A nanobody against a Lactobacillus bis(5'-nucleosyl)-tetraphosphatase

The nanobody covers the last helix of this enzyme, the short tail after it and a neighboring loop, a surface that mixes aromatic and aliphatic side chains with polar ones. Every structure and binding effect described here is inferred by computation, and none has been observed.

Target sequence: MEYSAGAIIFRTIETERKFLIVQSLWHRTWGFPKGHLENHETTLQAAHREVFEETGLRPNFLSQFKTSLTYPVASGQDKLVTLFLAQFDEQQVPIWQPEEIVDGKWVDLKTAKDLLSRPALFNCLQEANNFLDF

Starting nanobody: EVQLVESGGGLVQAGGFLRLSCELRGSLFNIFNMAWFRQAPGKEREFVAGMGFYARYAEFVKGRFTISRDNAKSTVYLQMSSLKPEDTAIYFCARRNPRKNGVSTSAIDYWGRGTQVTVSS

In silico complex, binder last:
């Protein structure tokens, strides 16, 4: 089992909530910023580190919420991805880690559903958005 | 077994106040939207207030009620003030399905038994 952590990052500007999705270098697929756990990190510590490394952003993590998905990787092992929810209501432009990320977009739920590479990723996003508001 | 246990209802005069409590048992609490609905005799069950990270209120509340939660106690509260006779109803605690949104009863996966609130004129 491989373990990764990351975050669903949202911002609300003029009442419009948008989510950050990133396109990975290797697979050219859209997902959330994330990476493998290192040393003796907690999943939350790994999520903070990976979000900053991949995007240059330091959002405010809402640590009471997390969600996860599991999928097989090329090795034949499963990968468990833990995703936290983080607020970034600033307009700072991300700086992508060139070894990992080729592009990123702030998107609404409709666009995220169209672009995210796995239905399970959208399900995680929907749970996160539903947690924020009734 | 998931259970929602309401308390705090009763009889109060118009202009009075009550605090309802609801404990979620047999489930994680922190990650769920919790809500209060009410049902008056002869009417459909209607949304009153809900809370995940942010709170949401039905328009008829107009600042008179406040929803809050204590994650350490797995408990959601409804502080009701300026009560009116039309607030008389059974008040139900509810947990929303994390895969659904909105204020419809169809979005709810678990209901409490309800607690009676009666406001006399």
């Amino acid at each position: 089992m491989e373990y990764s952590a990351g975050a669903i990052i949202f911002r609300t500007i003029e009442t419009e909530r948008k989510f950050l999705i990133v396109q990975s270098l290797w697979h050219r697929t859209w997902g959330f910023p994330k990476g493998h756990l290192e040393n003796h990190e907690t999943t939350l510590q790994a999520a903070h580190r990976e979000v900053f490394e991949e995007t240059g952003l330091r959002p405010n993590f809402l640590s009471q919420f997390k969600t996860s998905l599991t999928y097989p990787v090329a090795s034949g092992q499963d990968k468990l991805v833990t995703l936290f929810l983080a607020q970034f209501d600033e307009q700072q432009v991300p700086i992508w880690q060139p070894e990992e990320i080729v592009d990123g977009k702030w998107v609404d739920l409709k666009t995220a559903k169209d672009l995210l590479s796995r239905p399970a990723l959208f399900n995680c996003l929907q749970e996160a958005n539903n947690f924020l508001d009734f | 077994e998931v259970q929602l246990v309401e308390s705090g209802g009763g009889l109060v005069q118009a202009g009075g106040f009550l605090r309802l409590s609801c404990e979620l048992r047999g489930s994680l609490f922190n990650i769920f939207n919790m809500a209060w609905f009410r049902q008056a005799p002869g009417k459909e069950r209607e949304f009153v207030a809900g809370m995940g990270f942010y709170a949401r209120y039905a328009e008829f509340v107009k600042g008179r009620f406040t929803i809050s939660r204590d994650n350490a106690k797995s408990t959601v509260y409804l502080q009701m003030s300026s009560l009116k006779p039309e607030d008389t109803a059974i008040y139900f605690c509810a947990r929303r399905n994390p895969r659904k949104n909105g204020v419809s009863t169809s979005a709810i996966d678990y209901w409490g038994r309800g607690t009676q609130v009666t406001v006399s004129s």

Numbering runs sequentially along each chain, without an antibody numbering scheme. Mutations are always in the nanobody, and target residues are identified as such. Each trial is made on the template, the best design so far, and compared with it.

Q: What happens with F to D at position 29 in CDR1 and F to L at position 53 in CDR2?

A: The pair is predicted to be helpful and becomes the template. Neither residue at 29 holds a steady contact. L53 keeps the ring's contacts with target L62, F131 and L132, including the backbone hydrogen bond to F131, so a smaller hydrophobic group seems sufficient. Nanobody F32 takes up contacts with target F65 and F131, while I31, N33 and Y54 lose contacts. Neither mutation can be credited alone.

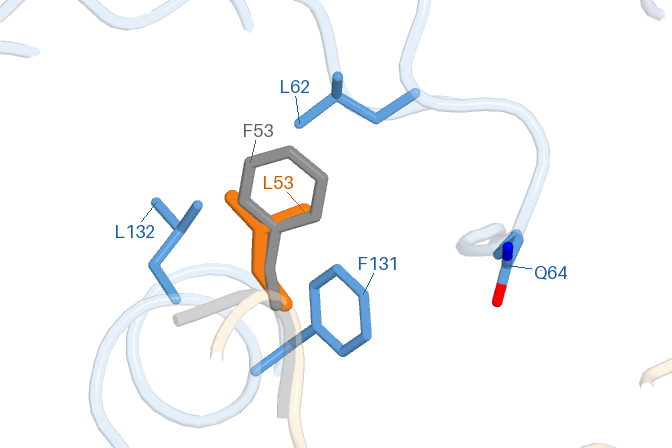
F to L at position 53 near target L62, F131 and L132, with the old side chain gray, the new one orange and target residues blue. Throughout, dashed lines are the polar contacts of just the one model drawn; some don't hold up in repeat predictions, and the text doesn't count them.

Q: What about G to A at position 52, L to F at 53, Y to L at 54 and N to T at 97?

A: This set is predicted to be very harmful, and the complex cannot be modelled reliably. It alters three consecutive CDR2 residues beside target F131 and L132, along with a CDR3 residue that had no steady contact. The starting design accommodated F53, so that ring alone is an incomplete explanation.

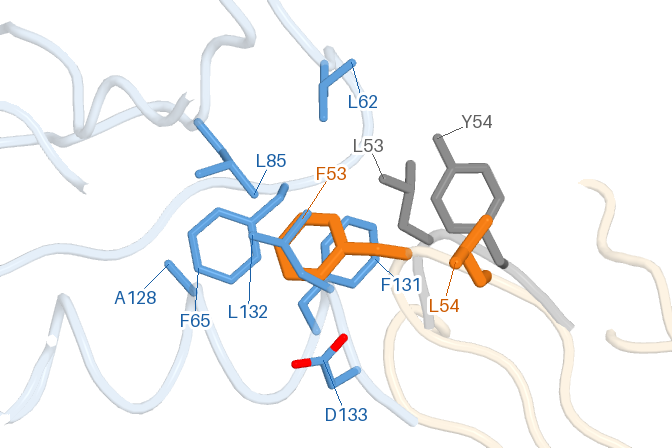
L to F at position 53 and Y to L at 54, overlaid on the template's pose near target L62, F131 and L132.

Q: How does the template respond to N to P at position 33, G to A at 52 and P to L at 98?

A: A helpful effect is predicted, and all three are carried forward. N33 and G52 only grazed the target, whereas P33 rests against target F134 and A52 against D133 and F134. Small nonpolar groups plausibly fill space around that terminal ring. L98 keeps proline's contacts with target E127 and N130, though nanobody F32 leaves target F65 and L53 loses its packing with target F131.

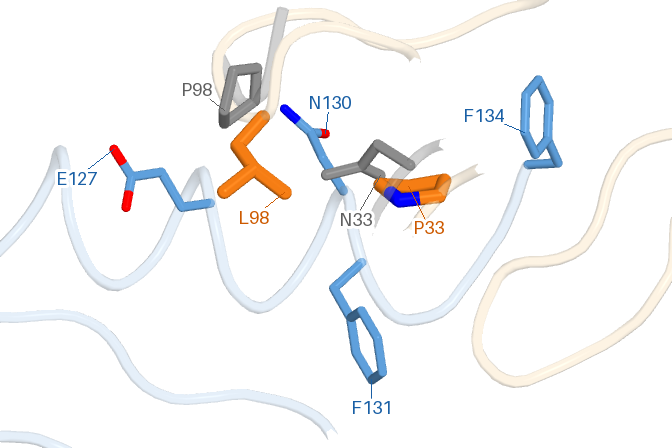
P to L at position 98 and N to P at 33, with target E127, N130, F131 and F134.

Q: What follows from N to T at position 30, L to Q at 53, R to K at 99 and G to P at 102?

A: The prediction is strongly harmful, with no dependable pose. In the template, N30 bonds to the backbone of target K66, R99 forms a salt bridge with target E127, and G102 skims target F134. Polar glutamine may suit the greasy site around position 53 poorly, but its effect is not isolated.

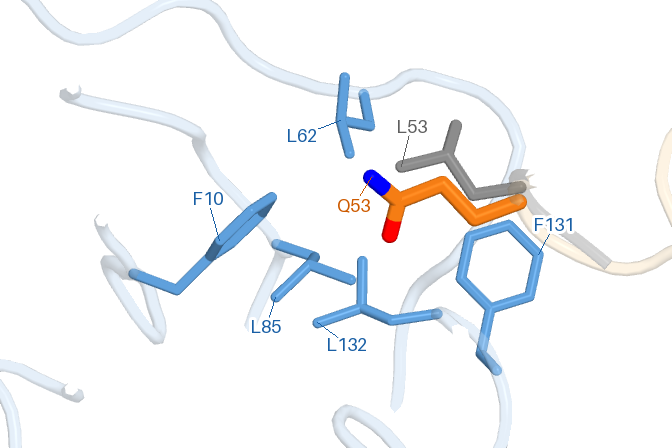
L to Q at position 53, overlaid on the template's pose near target L62, F131 and L132.

Q: What do P to S at position 33, L to V at 53 and N to A at 101 do?

A: They are predicted to be harmful. Serine only brushes target F134, where proline sat firmly. The shorter V53 touches target L62 and F131 but loses L132 and the backbone bond to F131. Position 101 stays marginal, so a looser hydrophobic fit is a plausible cause.

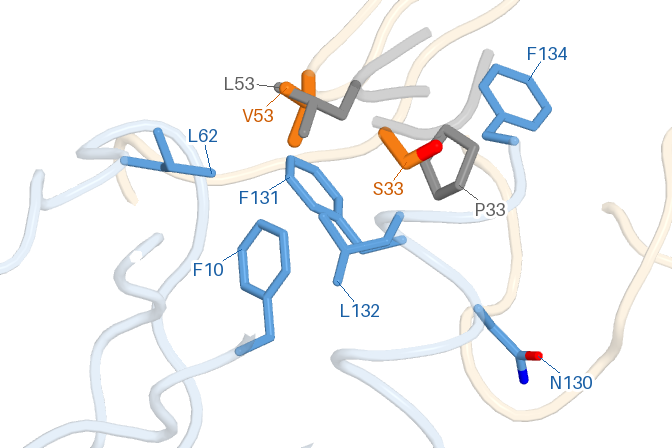
L to V at position 53 and P to S at 33, with target L62, F131, L132 and F134.

Q: And N to R at position 30, I to T at 31, L to P at 98 and N to T at 101?

A: Together these are predicted to be helpful, giving a new template. R30 trades asparagine's bond to target K66 for hydrogen bonds to target T67 and the S68 backbone, plus a salt bridge with E127 that nanobody R99 gives up. Where I31 had no steady contact, T31 bonds to the backbone of target Q64 and K66 and lies against F65 and F131. Threonine's hydroxyl and methyl suit such a mixed surface. P98 keeps leucine's contacts, and T101 settles against target N130. The broader CDR1 contact may explain the gain.

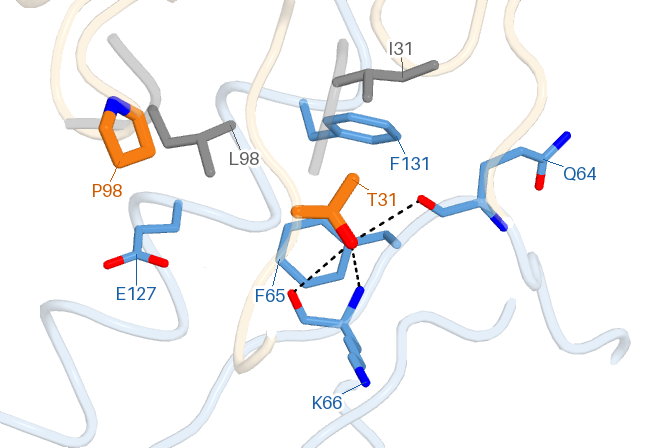
L to P at position 98 and I to T at 31, with target Q64, F65, K66, E127 and F131.

Q: What comes of R to N at position 30, L to Y at 53, Y to L at 54 and R to K at 99?

A: The change is predicted to be very harmful, and the pose shifts. N30 keeps none of arginine's contacts, K99 loses the hydrogen bonds to target N123 and Q126, and nanobody T31 releases target F65 and K66. Y53 adds a bond to target Q87, and both it and L54 bond to the backbone of target L132, apparently without making up for those losses.

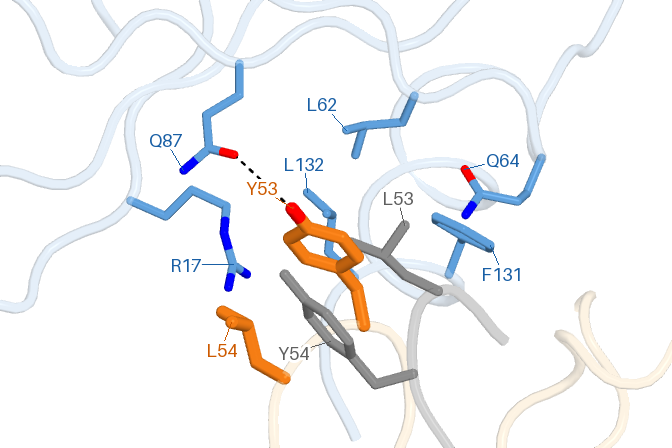
L to Y at position 53 and Y to L at 54, with target L62, Q87, F131 and L132.

Q: How do F to L at position 32, G to D at 50 and A to L at 52 fare?

A: They are predicted to be severely harmful, leaving the binding mode uncertain. F32 only grazed target F131, but G50 and A52 lie close to target F134. Larger side chains may crowd that ring, and aspartate would bring a charge beside it.

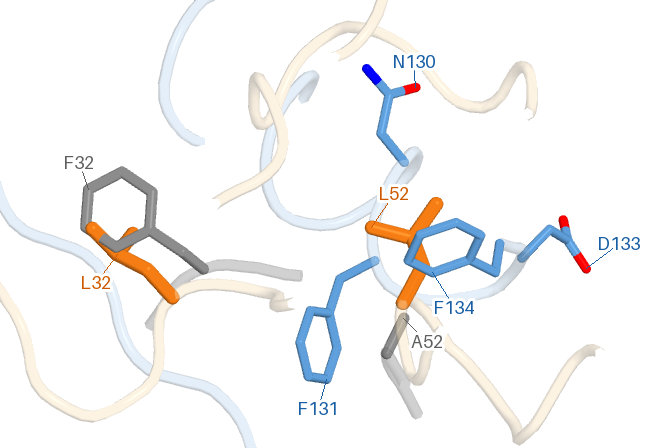
A to L at position 52 and F to L at 32, overlaid on the template's pose near target F131 and F134.

Q: What is the effect of A to I at position 52, R to S at 96 and G to K at 102?

A: A very harmful effect is predicted, and no trustworthy complex emerges. All three positions border target F134. Serine is probably too short to replace the bonds from R96 to the backbone of target N130 and D133, while isoleucine and lysine add bulk where room may be scarce.

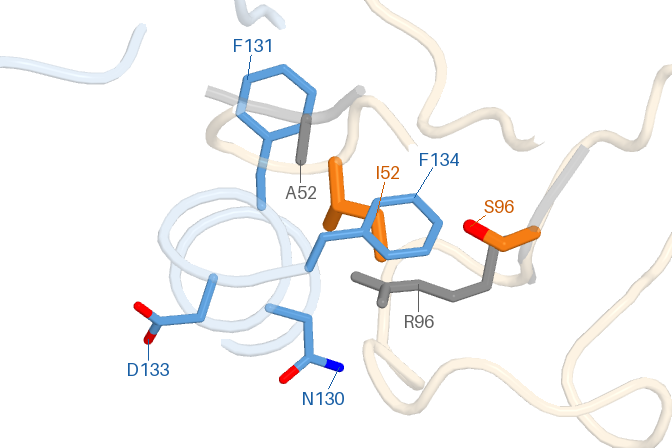
R to S at position 96 and A to I at 52, overlaid on the template's pose near target N130, D133 and F134.

Q: What about P to V at position 33 with R to K at 56?

A: This pair is predicted to be harmless, with no clear gain, so the template stays. Valine, also compact and nonpolar, preserves the contacts with target F131 and F134. K56 still lies against F134 but loses arginine's hydrogen bond to its backbone. Nanobody A35 and F47 drift off that ring, while R69 reaches target F131.

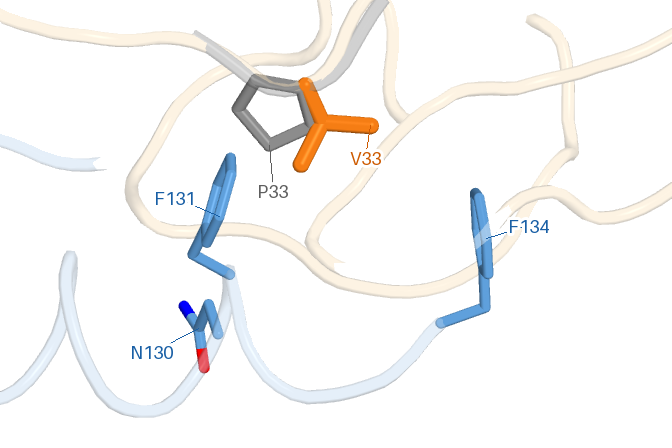
P to V at position 33, with target N130, F131 and F134.

Q: What happens with L to G at position 53, Y to K at 54 and R to K at 56?

A: The set is predicted to be highly harmful. G53 retains the backbone bond to target F131 but has no side chain to fit among L62, F131 and L132. K54 loses tyrosine's faint touch on target L132, and K56 drops the bond to target F134. Since K56 was tolerated alongside V33, the emptied hydrophobic site is the likelier cause.

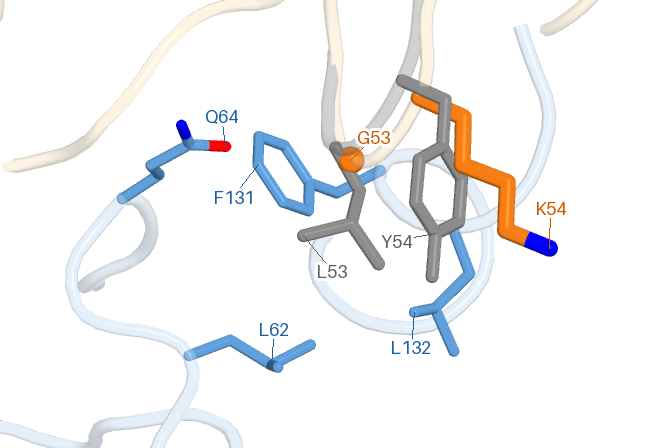
L to G at position 53 and Y to K at 54, with target L62, F131 and L132.

Q: How about T to N at position 31, F to H at 32, L to I at 53 and R to Y at 56?

A: These are predicted to be very harmful, and the nanobody cannot be placed with confidence. They alter the residues holding target Q64 to K66, the patch around target L62 and the terminal F134 all at once, so blame cannot be assigned.

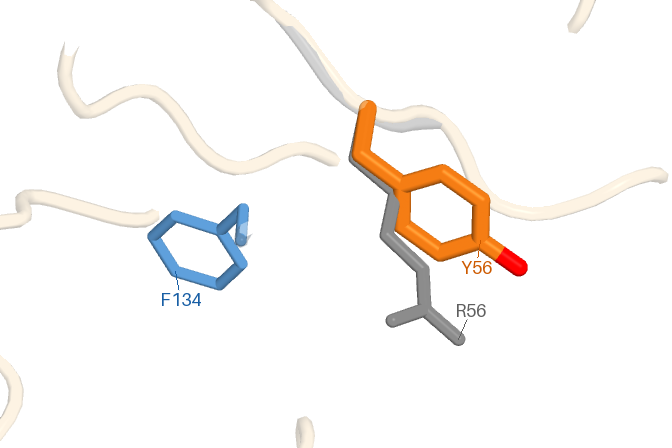
R to Y at position 56, overlaid on the template's pose beside target F134.

Q: What do L to D at position 28 and R to K at 56 bring?

A: Harm is the predicted result. D28 loses leucine's light touch on target K66, nanobody R30 loses its bond to target S68, and K56 again lacks the bond to target F134. Given the earlier tolerance of K56, aspartate may be unsettling CDR1.

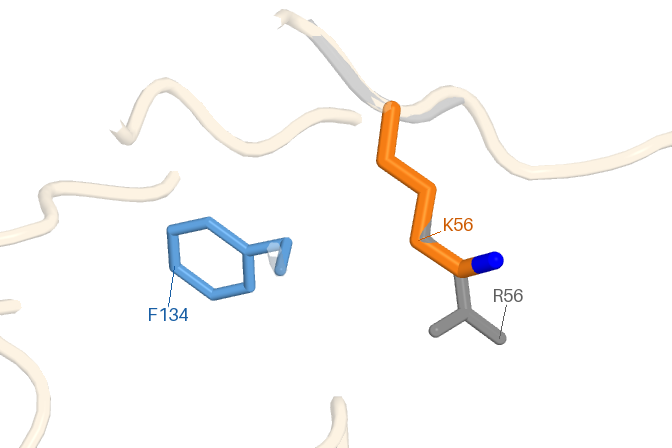
R to K at position 56 beside target F134, with the template overlaid on the new pose.

Q: What results from G to D at position 50, Y to M at 54 and R to P at 99?

A: The combination is predicted to be strongly harmful, with no reliable docking. Proline cannot supply arginine's hydrogen bonds to target N123 and Q126, and aspartate again lands near target F134. Y54 had only slight contact to lose.

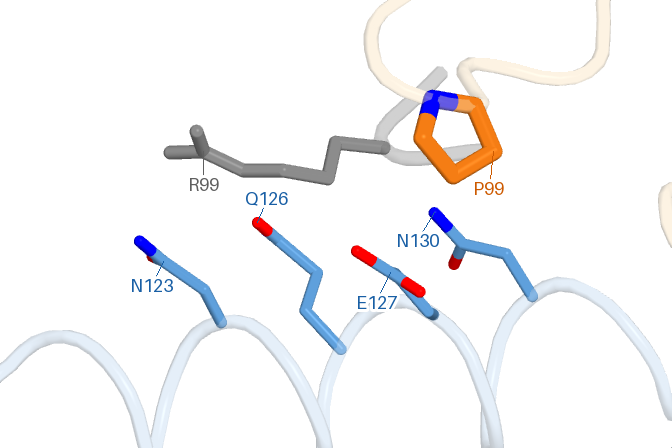
R to P at position 99, overlaid on the template's pose near target N123, Q126 and E127.

Q: And L to F at position 53, P to D at 98 and R to K at 99?

A: A very harmful outcome is predicted, without a credible pose. Aspartate replaces a proline lying against target E127 and could repel that acid. Lysine has fewer hydrogen-bond donors than arginine to offer target N123 and Q126, and F53 adds bulk by target L62. Their separate effects are unknown.

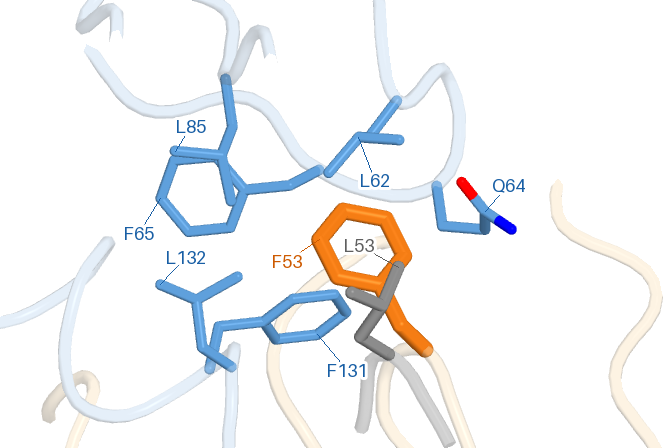
L to F at position 53, overlaid on the template's pose near target L62, F131 and L132.

Q: What happens with D to S at position 29, R to D at 30, A to G at 52 and R to K at 96?

A: This is predicted to be severely harmful. S29 loses the bond that D29 makes to target S68 in this template, and D30 gives up target T67, S68 and E127. G52 merely skims target F131 and F134. K96 still touches F134 but no longer bonds to target N130 and D133. Nanobody R99 regains its salt bridge with target E127, which seems small compensation.

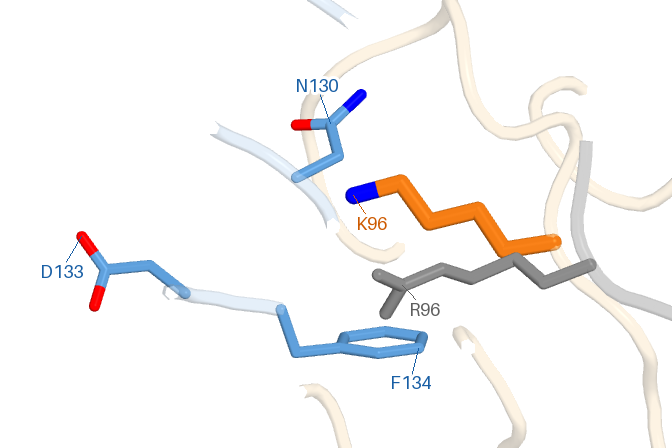
R to K at position 96, with target N130, D133 and F134.

The best design overall is the template from the sixth trial. It differs from the start by D29, R30, T31, P33, A52, L53 and T101, has a confidently modelled interface and is predicted to bind far better.

Final nanobody: EVQLVESGGGLVQAGGFLRLSCELRGSLDRTFPMAWFRQAPGKEREFVAGMALYARYAEFVKGRFTISRDNAKSTVYLQMSSLKPEDTAIYFCARRNPRKTGVSTSAIDYWGRGTQVTVSS

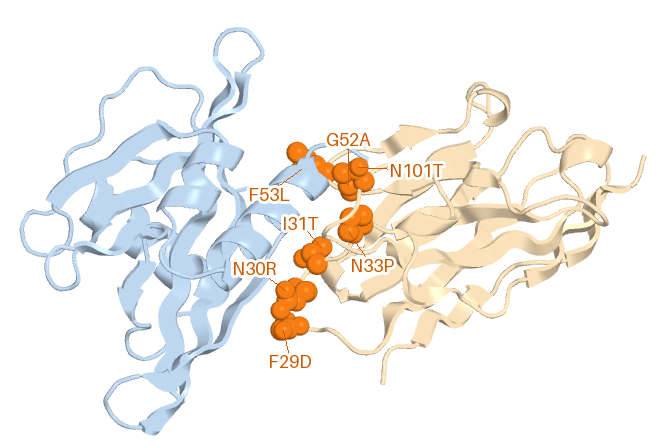
The final complex, with the target pale blue, the nanobody pale orange and side chains that differ from the start as orange spheres.

The predictions favor a close nonpolar fit around target F131 and F134: proline or valine at nanobody position 33, alanine at 52 and glycine at 50 and 102, supported by A35, F47 and V103. Leucine at 53 suits target L62, F131 and L132. Around this core they favor hydrogen bonding, with D29, R30 and T31 along target Q64 to S68, R96 at the backbone of target N130 and D133, and R99 at target N123 and Q126. Lysine can stand in for R56 in at least one setting.

The predictions disfavor bulk at 50, 52 or 102, a shortened or polar side chain at 53, acid at 98 beside target E127, and loss of R30, R96 or R99. Because the mutations came in groups, each preference at a single position remains an inference.